# Mutating a helical minibinder against an IrrE N-terminal-like protein

A methionine, with its flexible, oily side chain, lay at the heart of the binding site on the target, a bacterial IrrE N-terminal-like domain-containing protein. The binder was a 67-residue design with three helices.

Target sequence: MRGRDDLTAQIVAFLREIGLRVSLCALPEPTFLPGIAIEAGGLRVDPARLCHPGDLLHEAGHLAVMPPEDRRRQGARVSNDPAQEMMAIAWSWAALTHLGLAPAVVFHAGAYRGDAQWLIDTYSAGTFIALPMLQWVGMTADPARAEALGIAPYPHMRRWLRDTAGTPDDGAAA

Starting binder: RYLFELIFNNPDSFLKFFEKFFDYIVDNPNSYKFLKLIMKKIRKKDPKFYKEFLKVFKREMRKKRRR

That methionine, target M86, initially met binder L3, F14 and F17. All structures were predicted, and computation, not experiment, decided whether each mutation strengthened binding, weakened it or left it alone.

## K41E

With K41E, computed binding stayed about the same. Neither lysine nor glutamate at this helix 3 position held a steady target contact, which probably made the charge reversal tolerable. The starting design was retained.

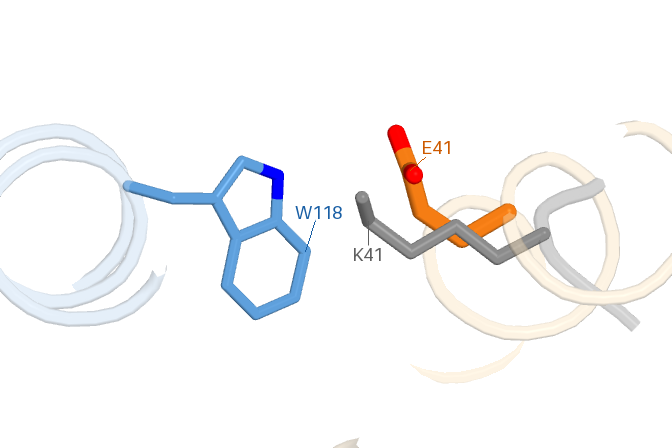
K41E near target W118, with the old side chain gray, the new one orange and the target blue. Throughout, dashed lines are the polar contacts of just the one model drawn; the text follows the consensus of the predictions, so the two can differ.

## R1S + L6I

Computed binding went down with R1S + L6I. At the binder's N-terminus, R1 had formed a salt bridge with target E59, while L6 in helix 1 had rested against target N80, P82 and E85. The mutant could not be placed reliably on the target, leaving the responsible mutation unclear. The pair was dropped.

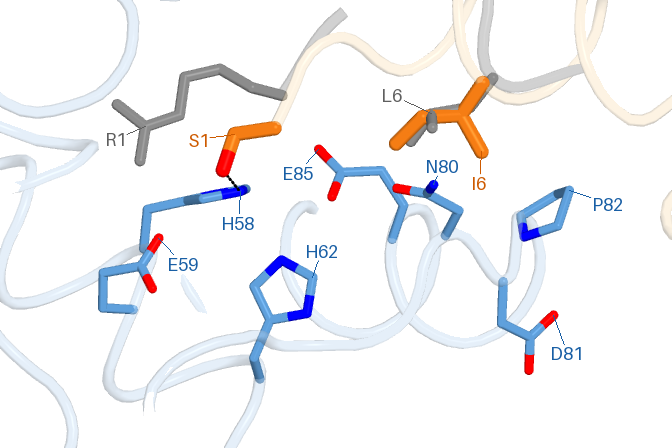
R1S + L6I among target residues including E59, N80, P82 and E85.

## F34D

F34D lowered computed binding and was set aside. In helix 3, binder F34 had covered target W118, T122, Y123, T127 and I129. No dependable complex emerged with aspartate, plausibly because a small, charged side chain left this largely nonpolar patch uncovered.

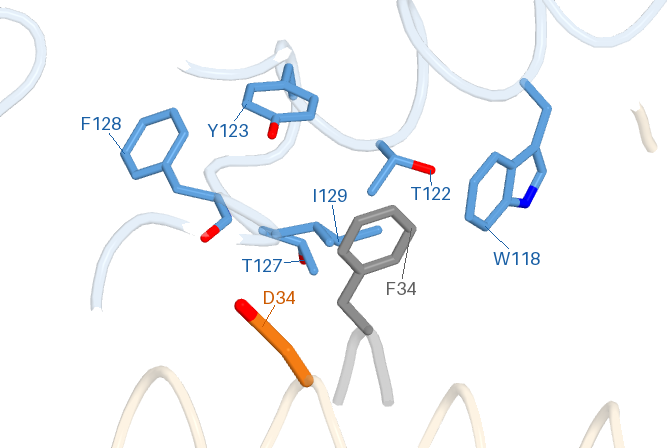
F34D beside target W118, T122, Y123, T127, F128 and I129.

## F34D + I38F

For F34D + I38F, computed binding went up sharply. Binder D34 touched target T127 and hydrogen-bonded to the backbone of F128. One helical turn along, binder I38 had only grazed target I129, whereas F38 lay against both I129 and M86.

Since F34D alone had been unfavorable, I38F made the difference. Its ring probably supplied a new hydrophobic anchor, allowing the aspartate to take a polar role. This mutant became the best design so far.

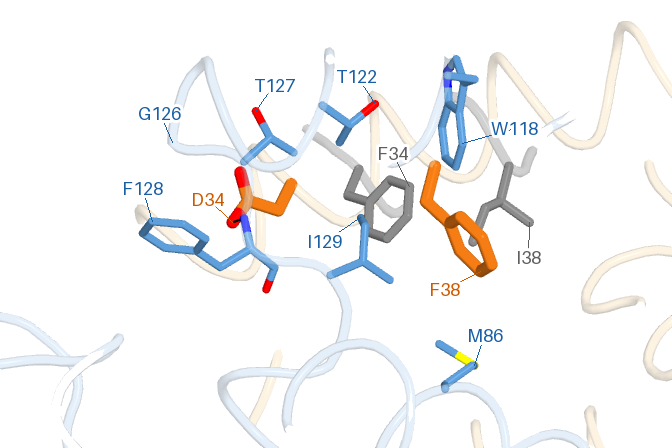
F34D + I38F with target residues including M86, T127, F128 and I129.

## F21I

F21I raised computed binding and was carried forward. In the best design so far, F21 in helix 2 had contacted target W136; isoleucine reached M133 as well, and binder F17 also gained contact with W136. The smaller, branched side chain may have let these hydrophobic surfaces fit more closely.

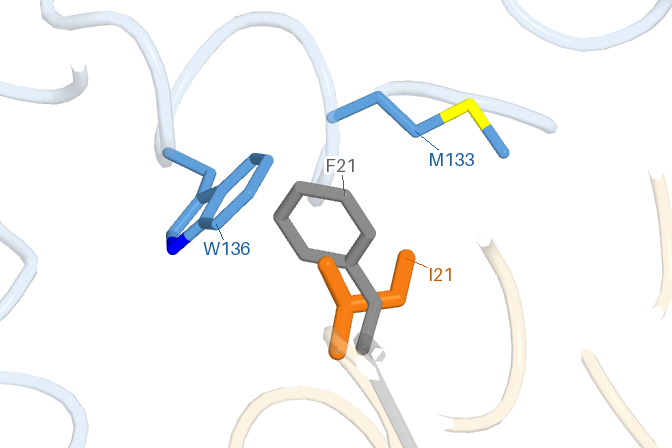
F21I next to target M133 and W136.

## F38Y + K45I

Computed binding fell steeply with F38Y + K45I, and neither was kept. The mutant had no trustworthy bound arrangement. Tyrosine added a hydroxyl where binder F38 had met nonpolar target M86 and I129, while isoleucine removed the charge behind binder K45's salt bridge to target D115. Either could have been costly.

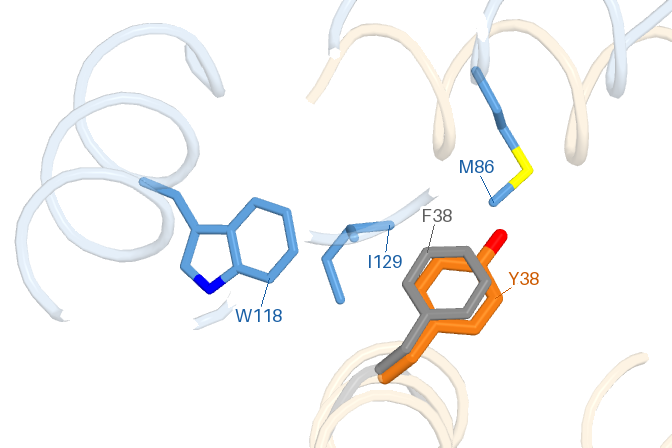
F38Y, overlaid on the earlier design's pose, near target M86, W118 and I129.

## R1S + L37I

R1S + L37I left computed binding essentially unchanged. Binder R1 had touched target L33 and made a backbone hydrogen bond to E85; serine merely brushed H58, E85 and Y112. In helix 3, I37 preserved leucine's contact with target T127. The arginine thus appeared dispensable in this setting, but the pair was not adopted.

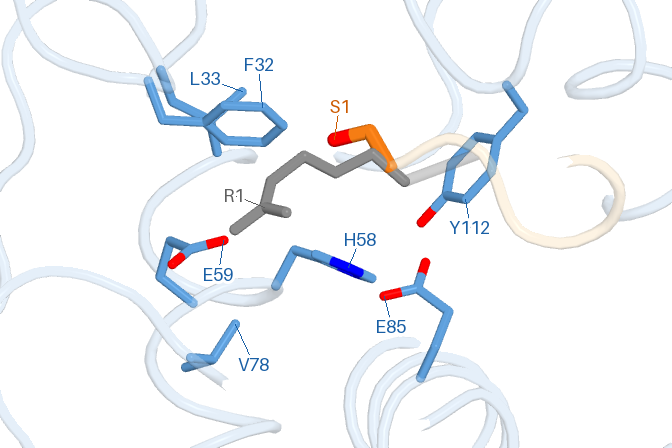
R1S amid target residues including L33, H58, E85 and Y112.

## L6F + K20F

L6F + K20F sent computed binding far down and was discarded. Binder L6 had fitted against target N80, P82 and E85, and K20 in helix 2 had lain along target W136. A rigid ring might have crowded either spot, although the predicted complex was too uncertain to tell.

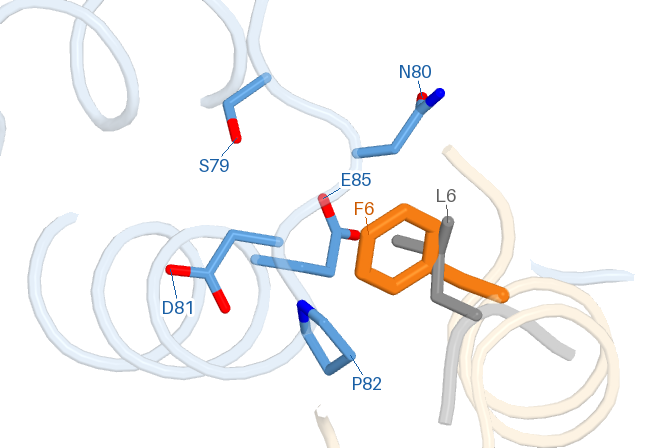
L6F beside target S79, N80, D81, P82 and E85.

## L6I + Y24E

Computed binding went up with L6I + Y24E, making this the best design so far. Binder I6 kept leucine's target partners, N80, P82 and E85. In helix 2, E24 gave up tyrosine's packing against target Q135 and W136, retained the P132 contact and Q135 hydrogen bond, and added a salt bridge to R145. That charge pairing was a plausible source of the gain, though neither mutation was tested alone.

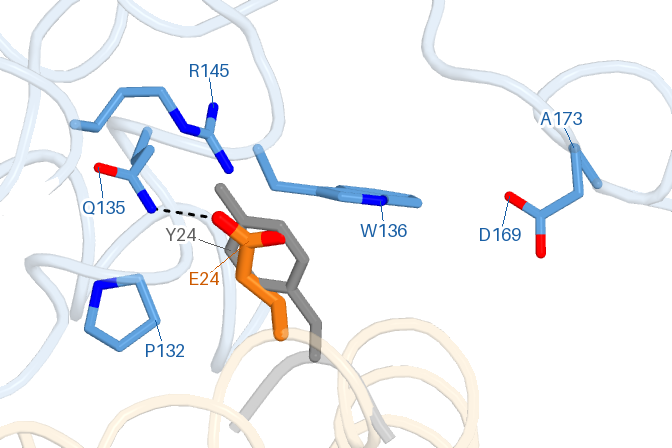
Y24E with target residues including P132, Q135, W136 and R145.

## I7P + F38Y

With I7P + F38Y, computed binding dropped a long way, and the pair was rejected. Binder I7 had only skimmed target P82 and M86, but proline could have distorted helix 1. Tyrosine again brought a hydroxyl toward target M86 and I129. Both mutants containing F38Y lacked a reliable placement, casting suspicion on it without isolating it.

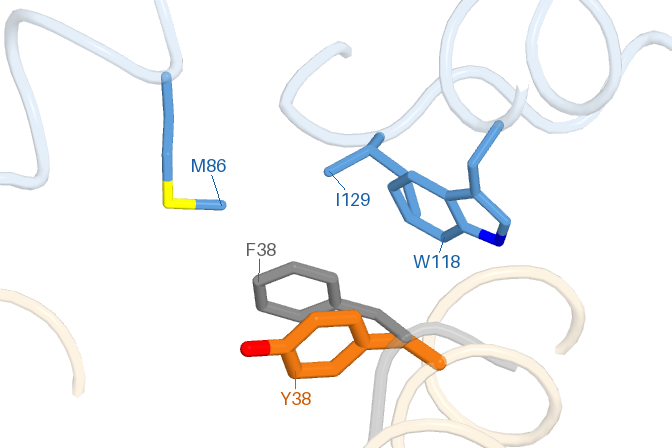
F38Y superimposed on the earlier design's pose, with target M86, W118 and I129.

## N10F

N10F cut computed binding sharply and was not kept. In the loop after helix 1, binder N10 had hydrogen-bonded to the backbone of target N80. Phenylalanine still touched N80 and P82 but could not make that bond, and binder R1 lost contact with target Y112. The exposed backbone apparently needed a polar partner.

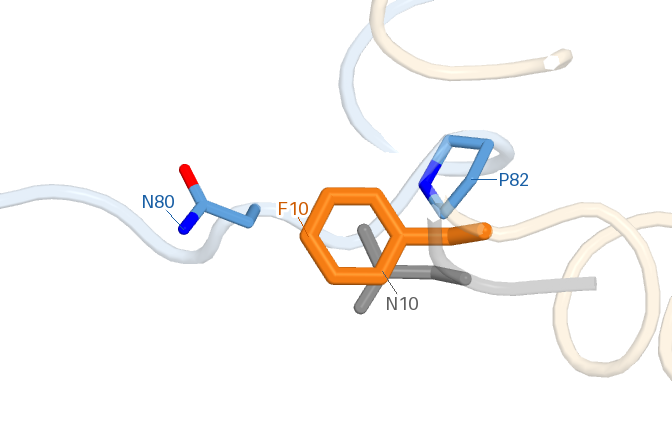
N10F against target N80 and P82.

## R1E + S31G

Computed binding went down heavily for R1E + S31G, which was dropped. By then, binder R1 had a salt bridge to target D55 and a hydrogen bond to H108, so glutamate may have been repelled by the acidic surroundings. Binder S31 had scarcely reached target P132, but glycine could have loosened helix 3. No reliable complex was available to distinguish these explanations.

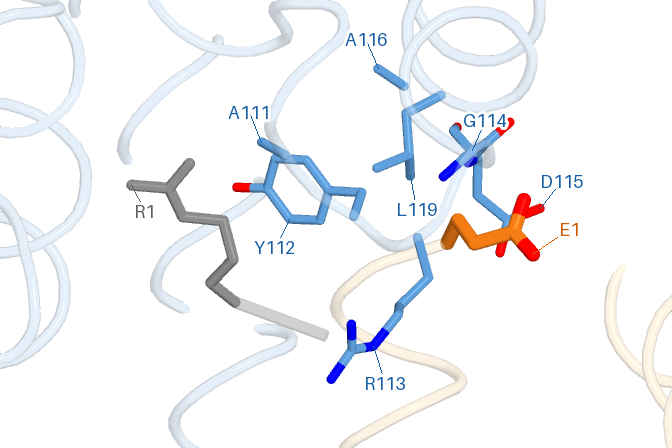
R1E, laid onto the earlier design's pose, with target residues including A111, Y112, R113 and D115.

## K20R + D34F

K20R + D34F produced a large fall in computed binding and was not adopted. The restored binder F34 made broad contact, including with target W118 and I129, but lost aspartate's hydrogen bond to the F128 backbone. Meanwhile, R20 hardly reached target W136, binder F17 and I21 lost that tryptophan, and E24 lost its bond to target Q135. Extra packing on helix 3 apparently could not offset these losses, whichever mutation caused them.

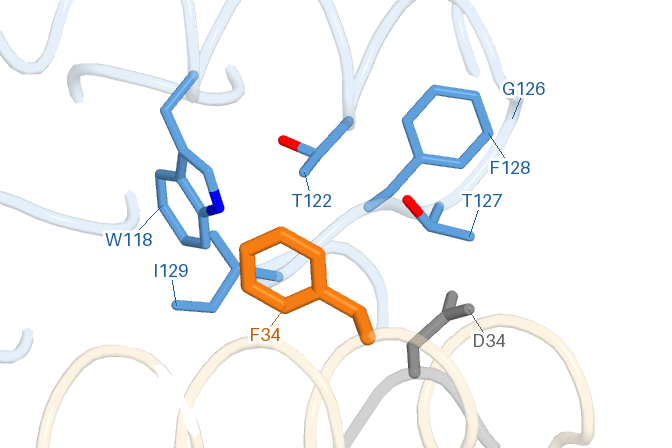
D34F among target residues including W118, T127, F128 and I129.

## F4V + N10G

After F4V + N10G, computed binding was far lower, so the best design so far stood. Binder F4 in helix 1 had leaned on target D115 and W118, and valine offered less reach. Glycine removed the binder side chain that bonded to target N80. Both losses were plausible causes, but the mutant's position on the target was uncertain.

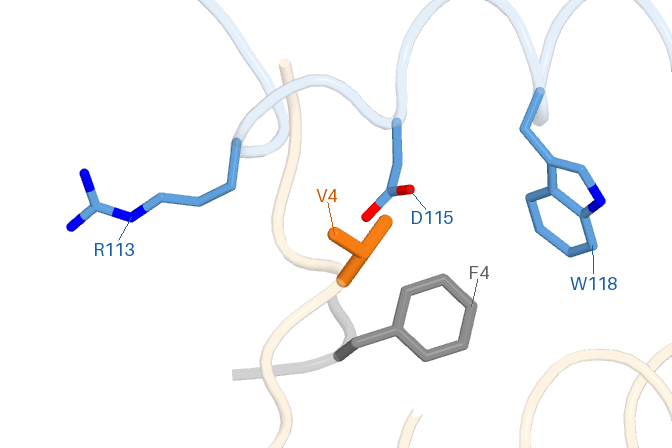
F4V, overlaid on the earlier design's pose, near target R113, D115 and W118.

## R1L + I7Y

R1L + I7Y drove computed binding steeply down and was discarded. Leucine could not reproduce binder R1's polar bonds to target D55 and H108, while tyrosine may have been too bulky where I7 had grazed target P82 and M86. Without a dependable bound structure, both ideas remained conjecture.

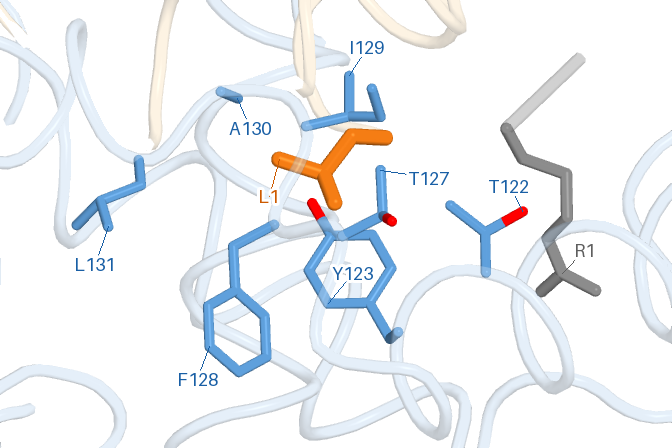
R1L, placed on the earlier design's pose, with target residues including T122, Y123, T127 and I129.

## K20D + K41P

Computed binding declined with K20D + K41P, and neither was retained. The short D20 kept little of lysine's contact with target W136. Binder K41, initially without a steady partner, had since acquired a salt bridge to target D115; proline lost it while still touching W118. Either loss, or proline's strain on helix 3, could have contributed.

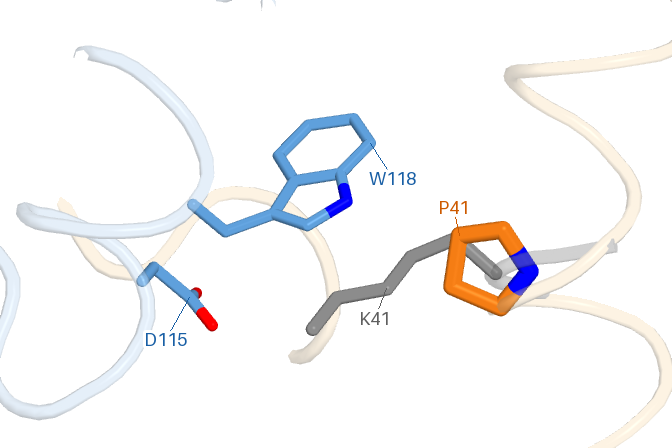
K41P beside target D115 and W118.

## L37V

L37V made no appreciable difference to computed binding and was not carried forward. Valine touched target T127 just as leucine and isoleucine had, suggesting that this helix 3 position accepted several aliphatic shapes.

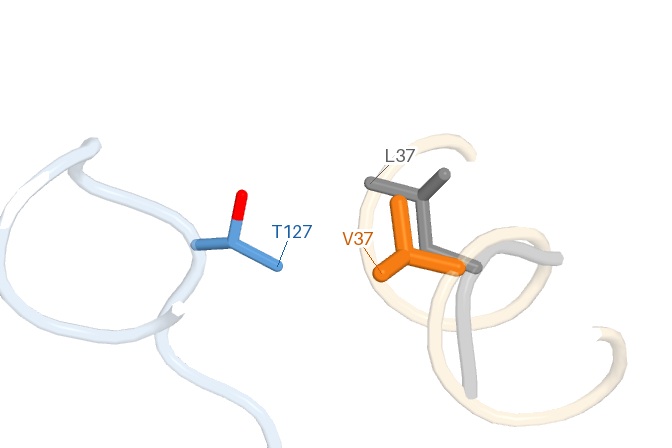
L37V next to target T127.

## The final design

The best design overall carried L6I + F21I + Y24E + F34D + I38F. Its computed binding was far above that of the start, and its interface was predicted with confidence.

Final binder: RYLFEIIFNNPDSFLKFFEKIFDEIVDNPNSYKDLKLFMKKIRKKDPKFYKEFLKVFKREMRKKRRR

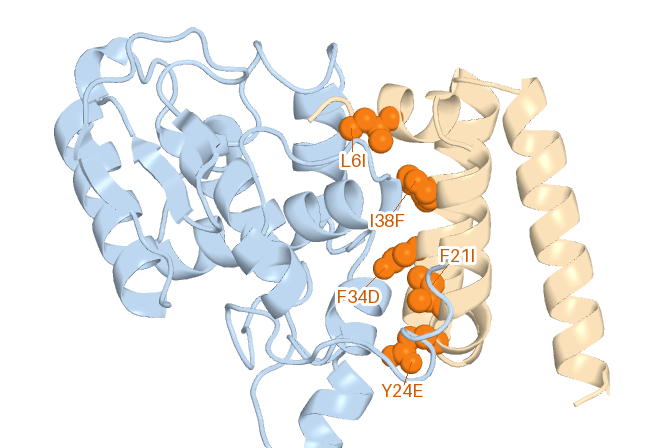
The final complex, with the target pale blue, the binder pale orange and side chains that differ from the start as orange spheres.

## What this target wanted

The predictions favored a hydrophobic center: binder L3, F14 and F38 around target M86, F17 and a compact I21 against target M133 and W136, and F4 on target W118. Around it they favored matched polar groups: binder N10 and D34 for the target backbone at N80 and F128, an acid at binder position 24 for target R145, and lysines at 41 and 45 for target D115.

Binder position 37 tolerated different aliphatic residues, position 6 suited leucine or isoleucine, and position 20 fared best as lysine. Position 1 accepted arginine or, in one setting, serine.

The predictions disfavored phenylalanine at binder position 10, and aspartate at 34 without the ring at 38. On the weaker evidence of paired mutations, they also argued against helix prolines, tyrosine at 38, aromatics at 6 or 7, valine at 4, and glutamate or leucine at 1.